# Fitting a nanobody to a DUF5615 protein

This site poses a mixed chemical problem. It combines glutamates, which are costly to shield from water without polar partners, with aliphatic side chains and a proline-bearing loop, which offer surfaces for packing. The target is a DUF5615 domain-containing protein from a Sphingobacteriaceae bacterium, and the binder is a 117-residue nanobody.

Target sequence: MKFLVDAQLTDLICEVLHKRNHDAIHVKQLPEGDATPDKTIIEVANAENRIVVTKDSDFYYSHIAKGKPNKLLLITTGNIKNNQLLSLLRAYIKFIEVLFRDHNFIELNANGIATRESLI

Starting nanobody: QVQLVESGGGLVQAGGSLRLSCAASGIDISDLWTAWYRQDPGKQRALVARINTDGSITYDDSVKGRFTISRDNAKNTVHLQMNSLKPEDTAVYYCNAWDHSRGENYWGQGTQVTVSS

Modelled complex:
């Protein structure tokens, strides 16, 4: 699968994804780097068929309201350390892969994986 | 060695036109996202126009209808036709090529555009 990891998340997420044979880039690798607007993040992700990985609920509201980005992994773990987040991602990545076959939105929280349907 | 070289900048009166050119060497731009960015003093670079590998084009709203981005894959060049120029268009303009598969950026040195009232 292909991923685009938002600036608020550690770029070490890309290493976890690469180790599992996924294509992952971090927003800092885009031409505008960490200053990349949300509109551009969505445009790049949709054009490249990348799952947006973010903590920012604005992406969730845009996904629900407009279907943009097309695919979203929302991190709602709260205030946890990067090592804890990486461990959680390693634990669930295979389930996340399976779920994205049939879903466009996956939530990863402290208790595991959830999916939600969009009414739009 | 990858190089992007901009040309065509200069001083022009408001309402005038300029054509910016970007010559690429050491890389084939037909496989890349290519763009023009501008930089105002004390600000970060901002997108002006982008063309991706399939020919899809994005313009910043402030230039829509006045500027046209184009790519000549045979000459390995990117152009920005700038019409109906305004003093607000005064900036350093940069050519960018972005390798979406590797997450790598290539930048030119920039060309100054100055629009006088």
């Amino acid at each position: 699968m292909k991923f685009l990891v938002d600036a608020q998340l550690t770029d070490l997420i890309c290493e976890v994804l690469h180790k599992r044979n996924h294509d992952a880039i971090h927003v800092k690798q885009l031409p505008e780097g960490d200053a990349t607007p949300d509109k551009t993040i969505i445009e790049v992700a949709n054009a490249e068929n990348r799952i947006v990985v973010t903590k920012d609920s604005d992406f969730y509201y845009s996904h629900i309201a407009k279907g943009k980005p097309n695919k979203l992994l929302l991190i709602t773990t709260g205030n946890i350390k990067n090592n804890q987040l990486l461990s959680l991602l390693r634990a669930y990545i295979k389930f996340i892969e399976v779920l994205f076959r049939d879903h466009n939105f996956i939530e990863l929280n402290a208790n595991g994986i959830a999916t939600r349907e969009s009414l739009i | 060695q990858v190089q992007l070289v901009e040309s065509g900048g200069g001083l022009v009166q408001a309402g005038g036109s300029l054509r910016l050119s970007c010559a690429a060497s050491g890389i084939d731009i037909s496989d890349l996202w290519t763009a023009w960015y501008r930089q105002d003093p004390g600000k970060q670079r901002a997108l002006v126009a982008r063309i991706n590998t399939d020919g899809s084009i994005t313009y910043d709203d402030s230039v829509k209808g006045r500027f046209t981005i184009s790519r000549d894959n045979a000459k390995n060049t990117v152009h920005l036709q700038m019409n109906s120029l305004k003093p607000e268009d005064t900036a350093v303009y940069y050519c960018n090529a972005w390798d979406h598969s590797r997450g790598e950026n290539y930048w030119g040195q920039g060309t100054q555009v100055t629009v006088s009232s």

Numbering runs sequentially along each chain rather than following an antibody scheme. Structures and binding outcomes alike are computed predictions, not measurements.

Initially, binder W33, R50, T58 and H100 face the target helix carrying E43, V44, A47 and E48. Binder Y37, N96, W98, N105 and W107 gather around target P31 in the loop. Each variant is made from the parent, meaning the best design so far, and compared with it.

## 1. T58Y, N96D, H100L, G103L

Binder T58 hydrogen-bonds to target E43, and N96 rests on target P31. H100 contacts target E48 and R50, while G103 grazes target I25 and Q29. In silico, these mutations should sharply lower affinity.

No reliable pose emerges, so contacts cannot explain the loss, and no single mutation can be blamed. The starting design remains the parent.

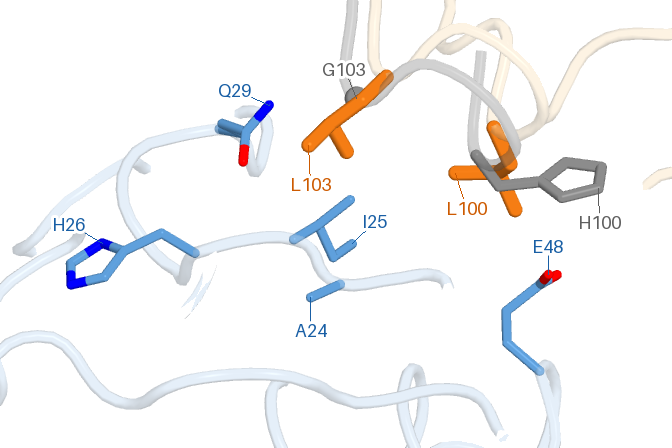
H100L and G103L are laid onto the parent's pose, with old side chains gray, new ones orange, and target A24, I25, H26, Q29 and E48 blue. The close-ups each come from a single predicted structure, whose polar contacts are dashed; the text counts only contacts that most of the models share.

## 2. D54G

Binder D54, in CDR2, has no stable contact with the target. D54G is worth a look, because it improves predicted binding.

Glycine makes no lasting contact either, and binder T58 stops packing against target E43 while keeping its hydrogen bond. The contacts do not explain the gain, though shedding a negative charge may ease the approach to an acidic site. D54G is carried forward.

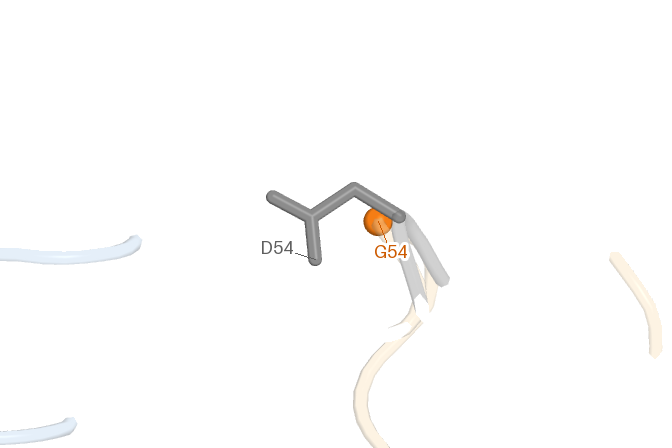
D54G is shown with no target residue near enough to draw.

## 3. R50T, N52D, T58V, N96S

In CDR2, binder R50 forms a salt bridge with target E43, T58 hydrogen-bonds to the same glutamate, and N52 brushes target A47. N96, in CDR3, lies against target P31. The predicted change in binding is a large decrease.

The variant cannot be placed with confidence. Removing E43's polar partners while adding an acid is a plausible cause, but N96S may contribute too. The parent stays.

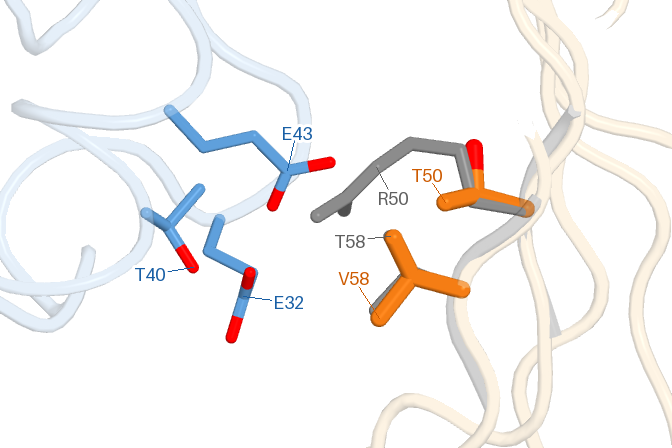
T58V and R50T are overlaid on the parent's pose near target E32, T40 and E43.

## 4. R50T, W98Q, S101N, N105S

Binder R50 pairs with target E43, and W98 in CDR3 spans target I25, L30, P31 and V44. N105 hydrogen-bonds to the backbone of target Q29 and L30, while S101 has no steady partner. Computed affinity falls far below the parent's.

The new pose is uncertain. Losing a salt bridge and a broad aromatic surface together could account for the drop, although neither is tested alone. The variant is dropped.

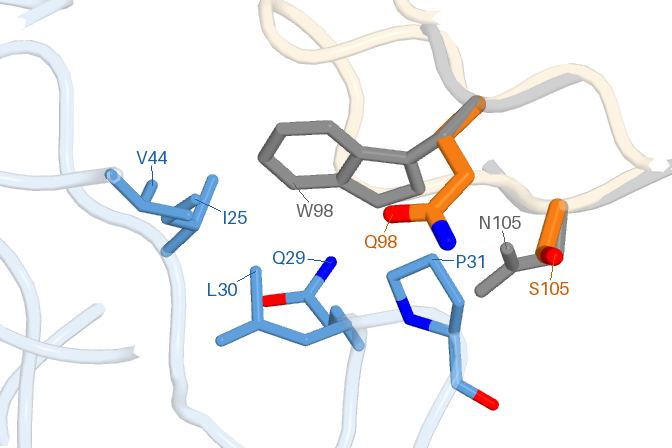
W98Q and N105S are laid onto the parent's pose beside target I25, Q29, L30, P31 and V44.

## 5. S56T, E104L

Neither binder S56 in CDR2 nor E104 in CDR3 holds a contact with the target. In the prediction, the pair of mutations seems to leave affinity about intact.

The replacements also stay out of contact, which probably explains the tolerance. The parent is retained.

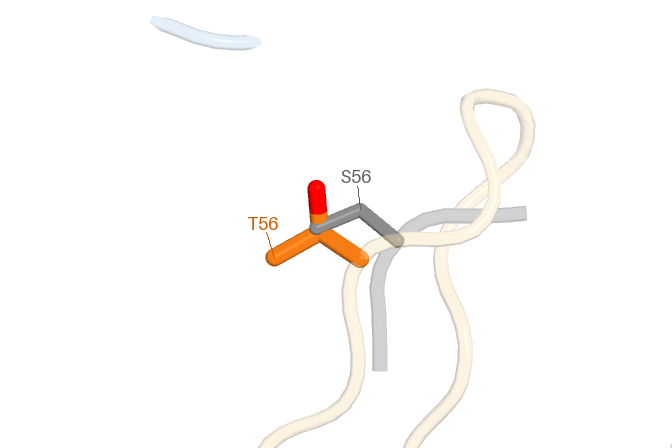
S56T appears with no target residue within drawing range.

## 6. T58R, N96D, R102F, G103D

Binder T58 hydrogen-bonds to target E43, and N96 sits against target P31. R102 and G103, in CDR3, lightly touch target Q29, with G103 also near target I25. This variant is expected to bind far more loosely.

There is no dependable pose to inspect. Arginine beside a glutamate looks attractive, but it may crowd binder R50, and aspartate against proline could bury an unpaired charge. Both ideas are conjecture, and the parent stands.

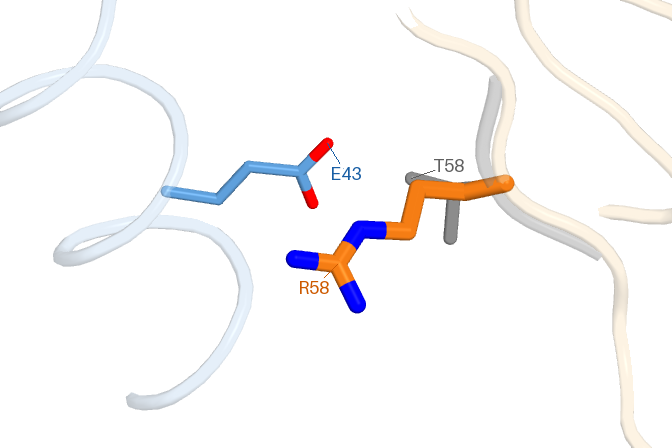
T58R is superimposed on the parent's pose next to target E43.

## 7. S56T

Binder S56, which lacks a stable target contact, now changes alone. In silico, S56T should not appreciably alter affinity.

Threonine keeps the hydroxyl and adds a methyl group, but finds no partner on the target. It is not adopted.

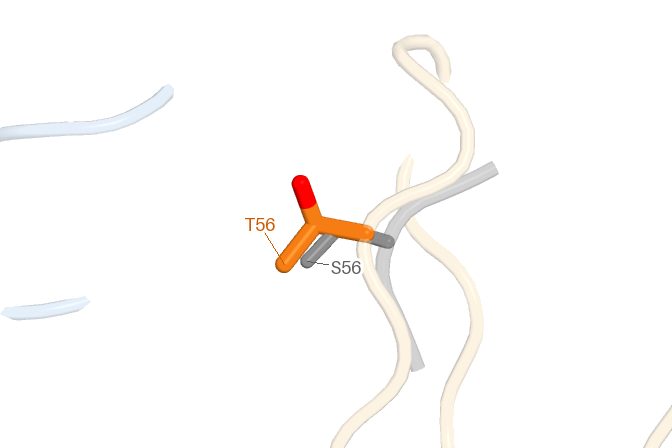
S56T is seen close up, with the target too distant to draw.

## 8. W98H, H100R, S101H, N105V

Within CDR3, binder W98 covers the target's hydrophobic patch, H100 hydrogen-bonds to target E48 and R50, and N105 bonds to the target loop's backbone. S101 makes no regular contact. This set is worth examining because it severely impairs predicted binding.

No trustworthy pose results. Histidine offers much less nonpolar surface than tryptophan, which may matter here, but the accompanying mutations prevent a firm assignment. The parent is unchanged.

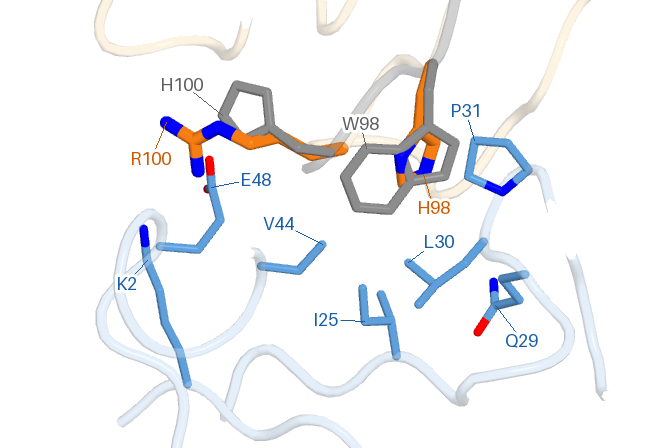
W98H and H100R are laid onto the parent's pose among target residues including I25, L30, P31, V44 and E48.

## 9. E104L

Binder E104, with no persistent target contact, is now mutated by itself. The computed change in binding is essentially none.

Leucine gains no contact and is not kept. Because this mutation also removes a negative charge, the benefit of D54G probably reflects its location or glycine's flexibility more than net charge.

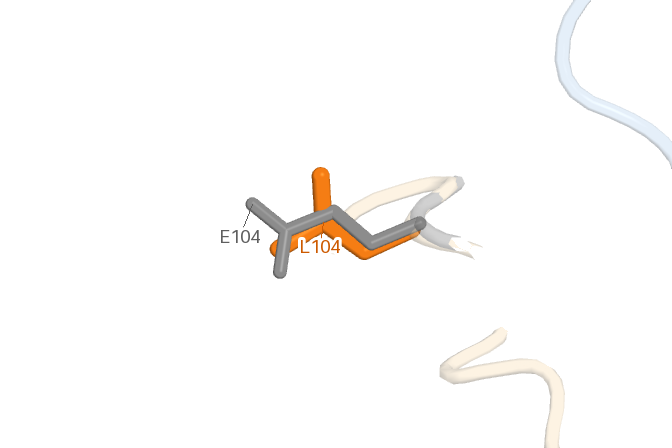
E104L is shown without target residues, none being close enough.

## 10. L32F, H100S

Binder L32, in CDR1, has no steady target partner. H100 packs against and hydrogen-bonds to target E48, while its backbone bonds to target R50. Modelled affinity increases relative to the parent.

S100 preserves these interactions with a smaller side chain, and F32 remains out of contact. Serine may fit more easily beside the glutamate, or phenylalanine may support CDR1 internally. The credit cannot be divided, and both mutations join D54G in the new parent.

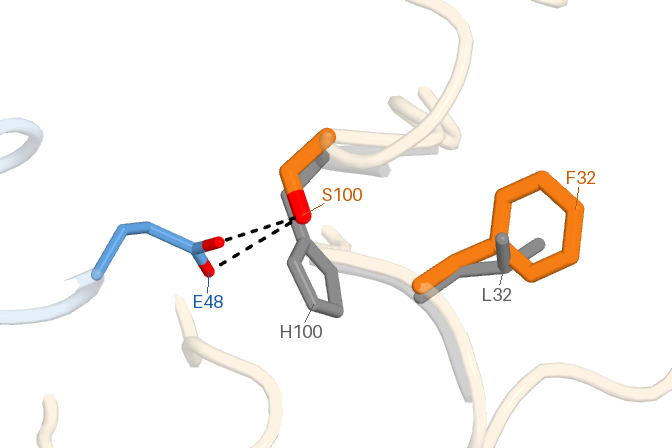
H100S and L32F are shown with target E48.

## 11. W33I

Binder W33, in CDR1, lies across target V44, A47 and E48 and hydrogen-bonds to E48. W33I seems to diminish predicted affinity greatly.

The variant has no convincing pose, but this time a single mutation is responsible. Isoleucine is hydrophobic yet lacks the flat ring and NH donor, suggesting that the helix favors tryptophan's combination of shape and polarity. W33 stays.

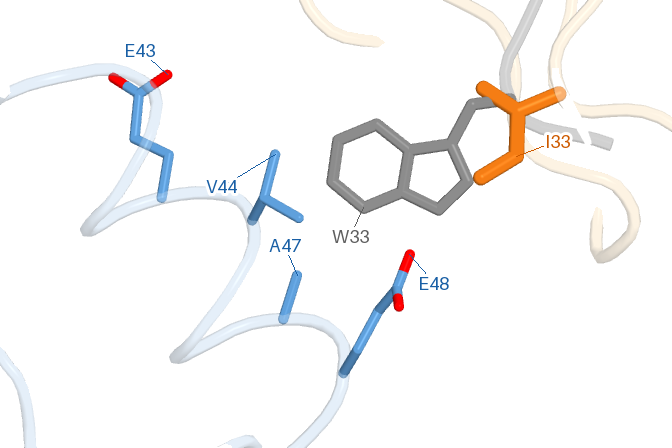
W33I is shown against target E43, V44, A47 and E48.

## 12. N96I

Binder N96 rests against target P31. With isoleucine here, the nanobody is predicted to bind much more loosely.

I96 still touches the proline, but binder Y37 loses that contact, and W98 loses its packing with target I25 and its bond to the target Q29 backbone. New hydrogen bonds, from binder Y37 to target E32 and binder S101 to target R50, apparently do not compensate. The branched side chain may disturb its neighbors, and N96 is retained.

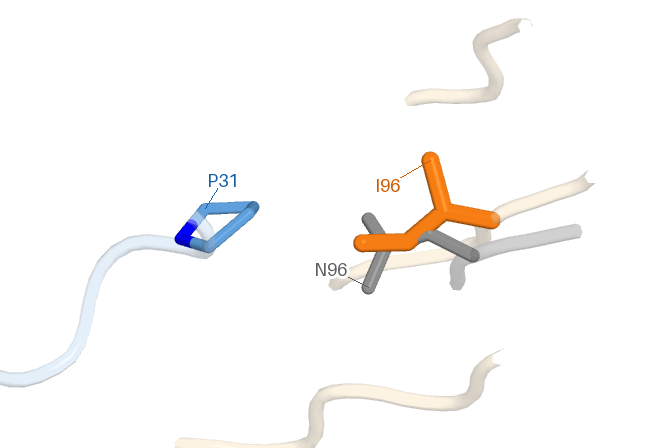
N96I is shown beside target P31.

## 13. N52T, G54D, S56D, S100T

Binder N52 grazes target A47, G54 and S56 lack stable contacts, and S100 engages target E48 and R50. In silico, this combination should substantially lower affinity.

T100 keeps serine's contacts, and the new CDR2 residues make no steady ones. Elsewhere, binder W33 loses its hold on target E48, and T58 its hydrogen bond to target E43. The added aspartates, one reversing D54G, may be unfavorable near the acidic helix. None of the mutations is kept.

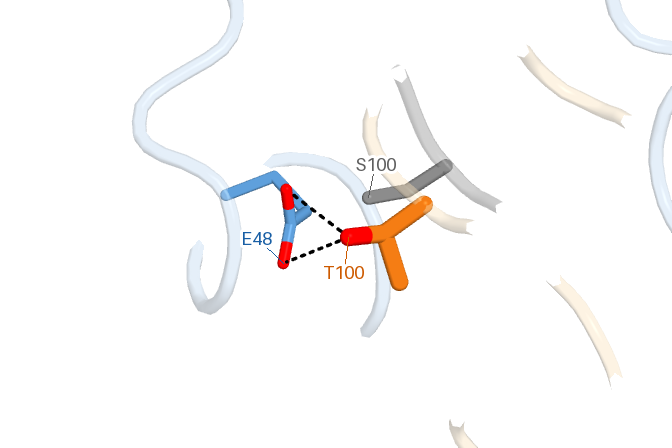
S100T is shown next to target E48.

## 14. R50N, S100R

Binder R50 makes the salt bridge to target E43, while S100 bonds to target E48 and the target's own R50. The pair merits attention because it strongly impairs modelled binding.

The pose shifts. Binder N50 only brushes target A47, and R100 pairs with target D23 and packs against target I25, but approaches the like charge of target R50. Binder W33 and T58 lose their hydrogen bonds to the helix, and Y37 leaves target P31. New contacts, including a salt bridge from binder D60 to target K39, appear to be a poor exchange. The parent stays.

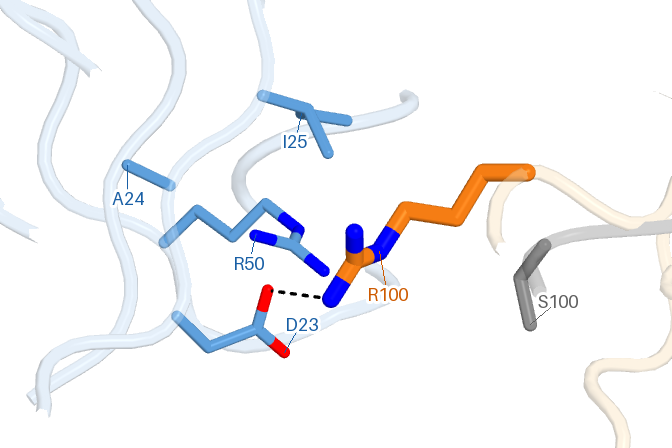
S100R is shown near target D23, A24, I25 and R50, with the parent laid onto the new pose.

## 15. S101Y, N105Y

Binder S101 lightly touches target D23 and R50. N105 bonds to the target Q29 backbone and rests on target P31. The predicted effect on binding is a steep decrease.

Y101 merely grazes target D23. Y105 packs along target Q29, L30 and P31 without the hydrogen bond, and binder Y37 loses its proline contact. Crowding around the loop is a possible cause, though neither tyrosine is tested alone. Both are discarded.

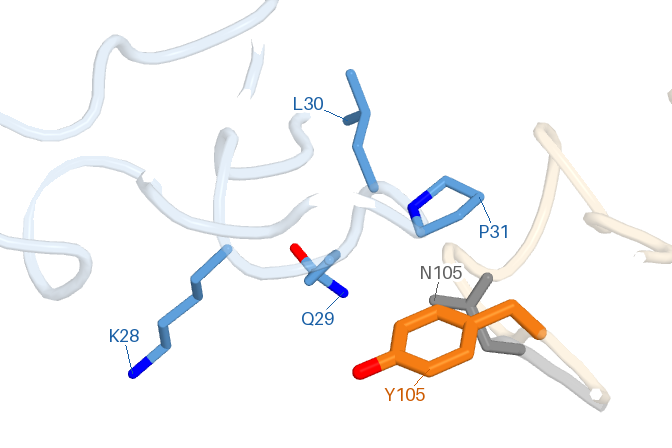
N105Y is shown alongside target K28, Q29, L30 and P31.

## 16. D28T, I29V, I57T, N105S

Binder D28 and I29 in CDR1 and I57 in CDR2 have no lasting target contacts, whereas N105 engages target Q29 and P31. Predicted affinity rises relative to the parent.

T28, V29 and T57 remain out of contact, and S105 gives up the hydrogen bond and only brushes the proline. The contacts do not explain the improvement, which might involve loop shape or the removal of an acid. All four mutations are carried forward.

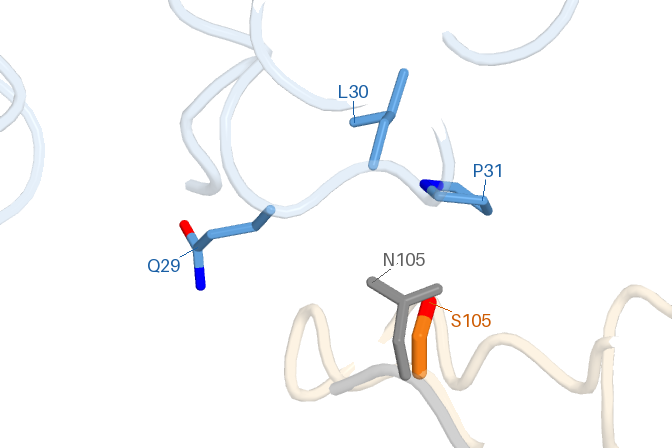
N105S is shown with target Q29, L30 and P31.

## What this target wants

Variant 16 is the best design overall, with predicted binding far better than the start. It carries D28T, I29V, L32F, D54G, I57T, H100S and N105S.

Final nanobody: QVQLVESGGGLVQAGGSLRLSCAASGITVSDFWTAWYRQDPGKQRALVARINTGGSTTYDDSVKGRFTISRDNAKNTVHLQMNSLKPEDTAVYYCNAWDSSRGESYWGQGTQVTVSS

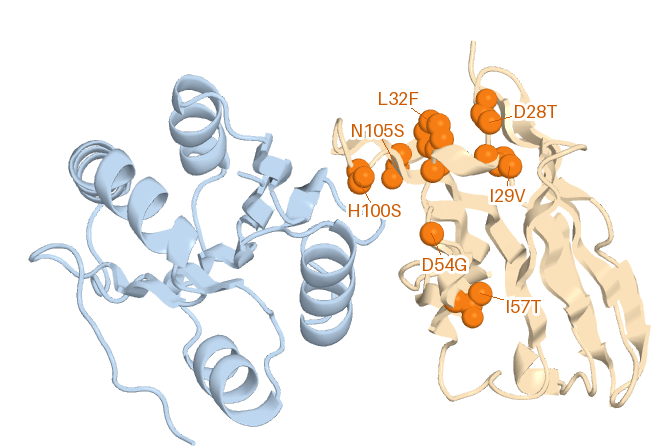
The final complex shows the target in pale blue, the binder in pale orange, and side chains that differ from the start as orange spheres.

Along the target helix, the predictions favor polar partners for the glutamates: binder R50 and T58 supply a positive charge and a hydroxyl to target E43, while a small polar S100 meets target E48. Binder W33 provides both a broad ring and a hydrogen bond. Around target P31, they favor the aromatic binder residues Y37, W98 and W107 beside a compact, neutral N96, with room for serine at 105. Single mutations support W33 and N96, while the case for the others rests on modelled contacts or combined mutations.

The predictions favor preserving this core and exploring its surroundings, since most retained mutations make no steady target contact. They argue against isoleucine at binder position 33 or 96 and, less conclusively, against removing binder R50 or W98, adding acids to CDR2, or placing arginine at 100 or a bulky ring at 105.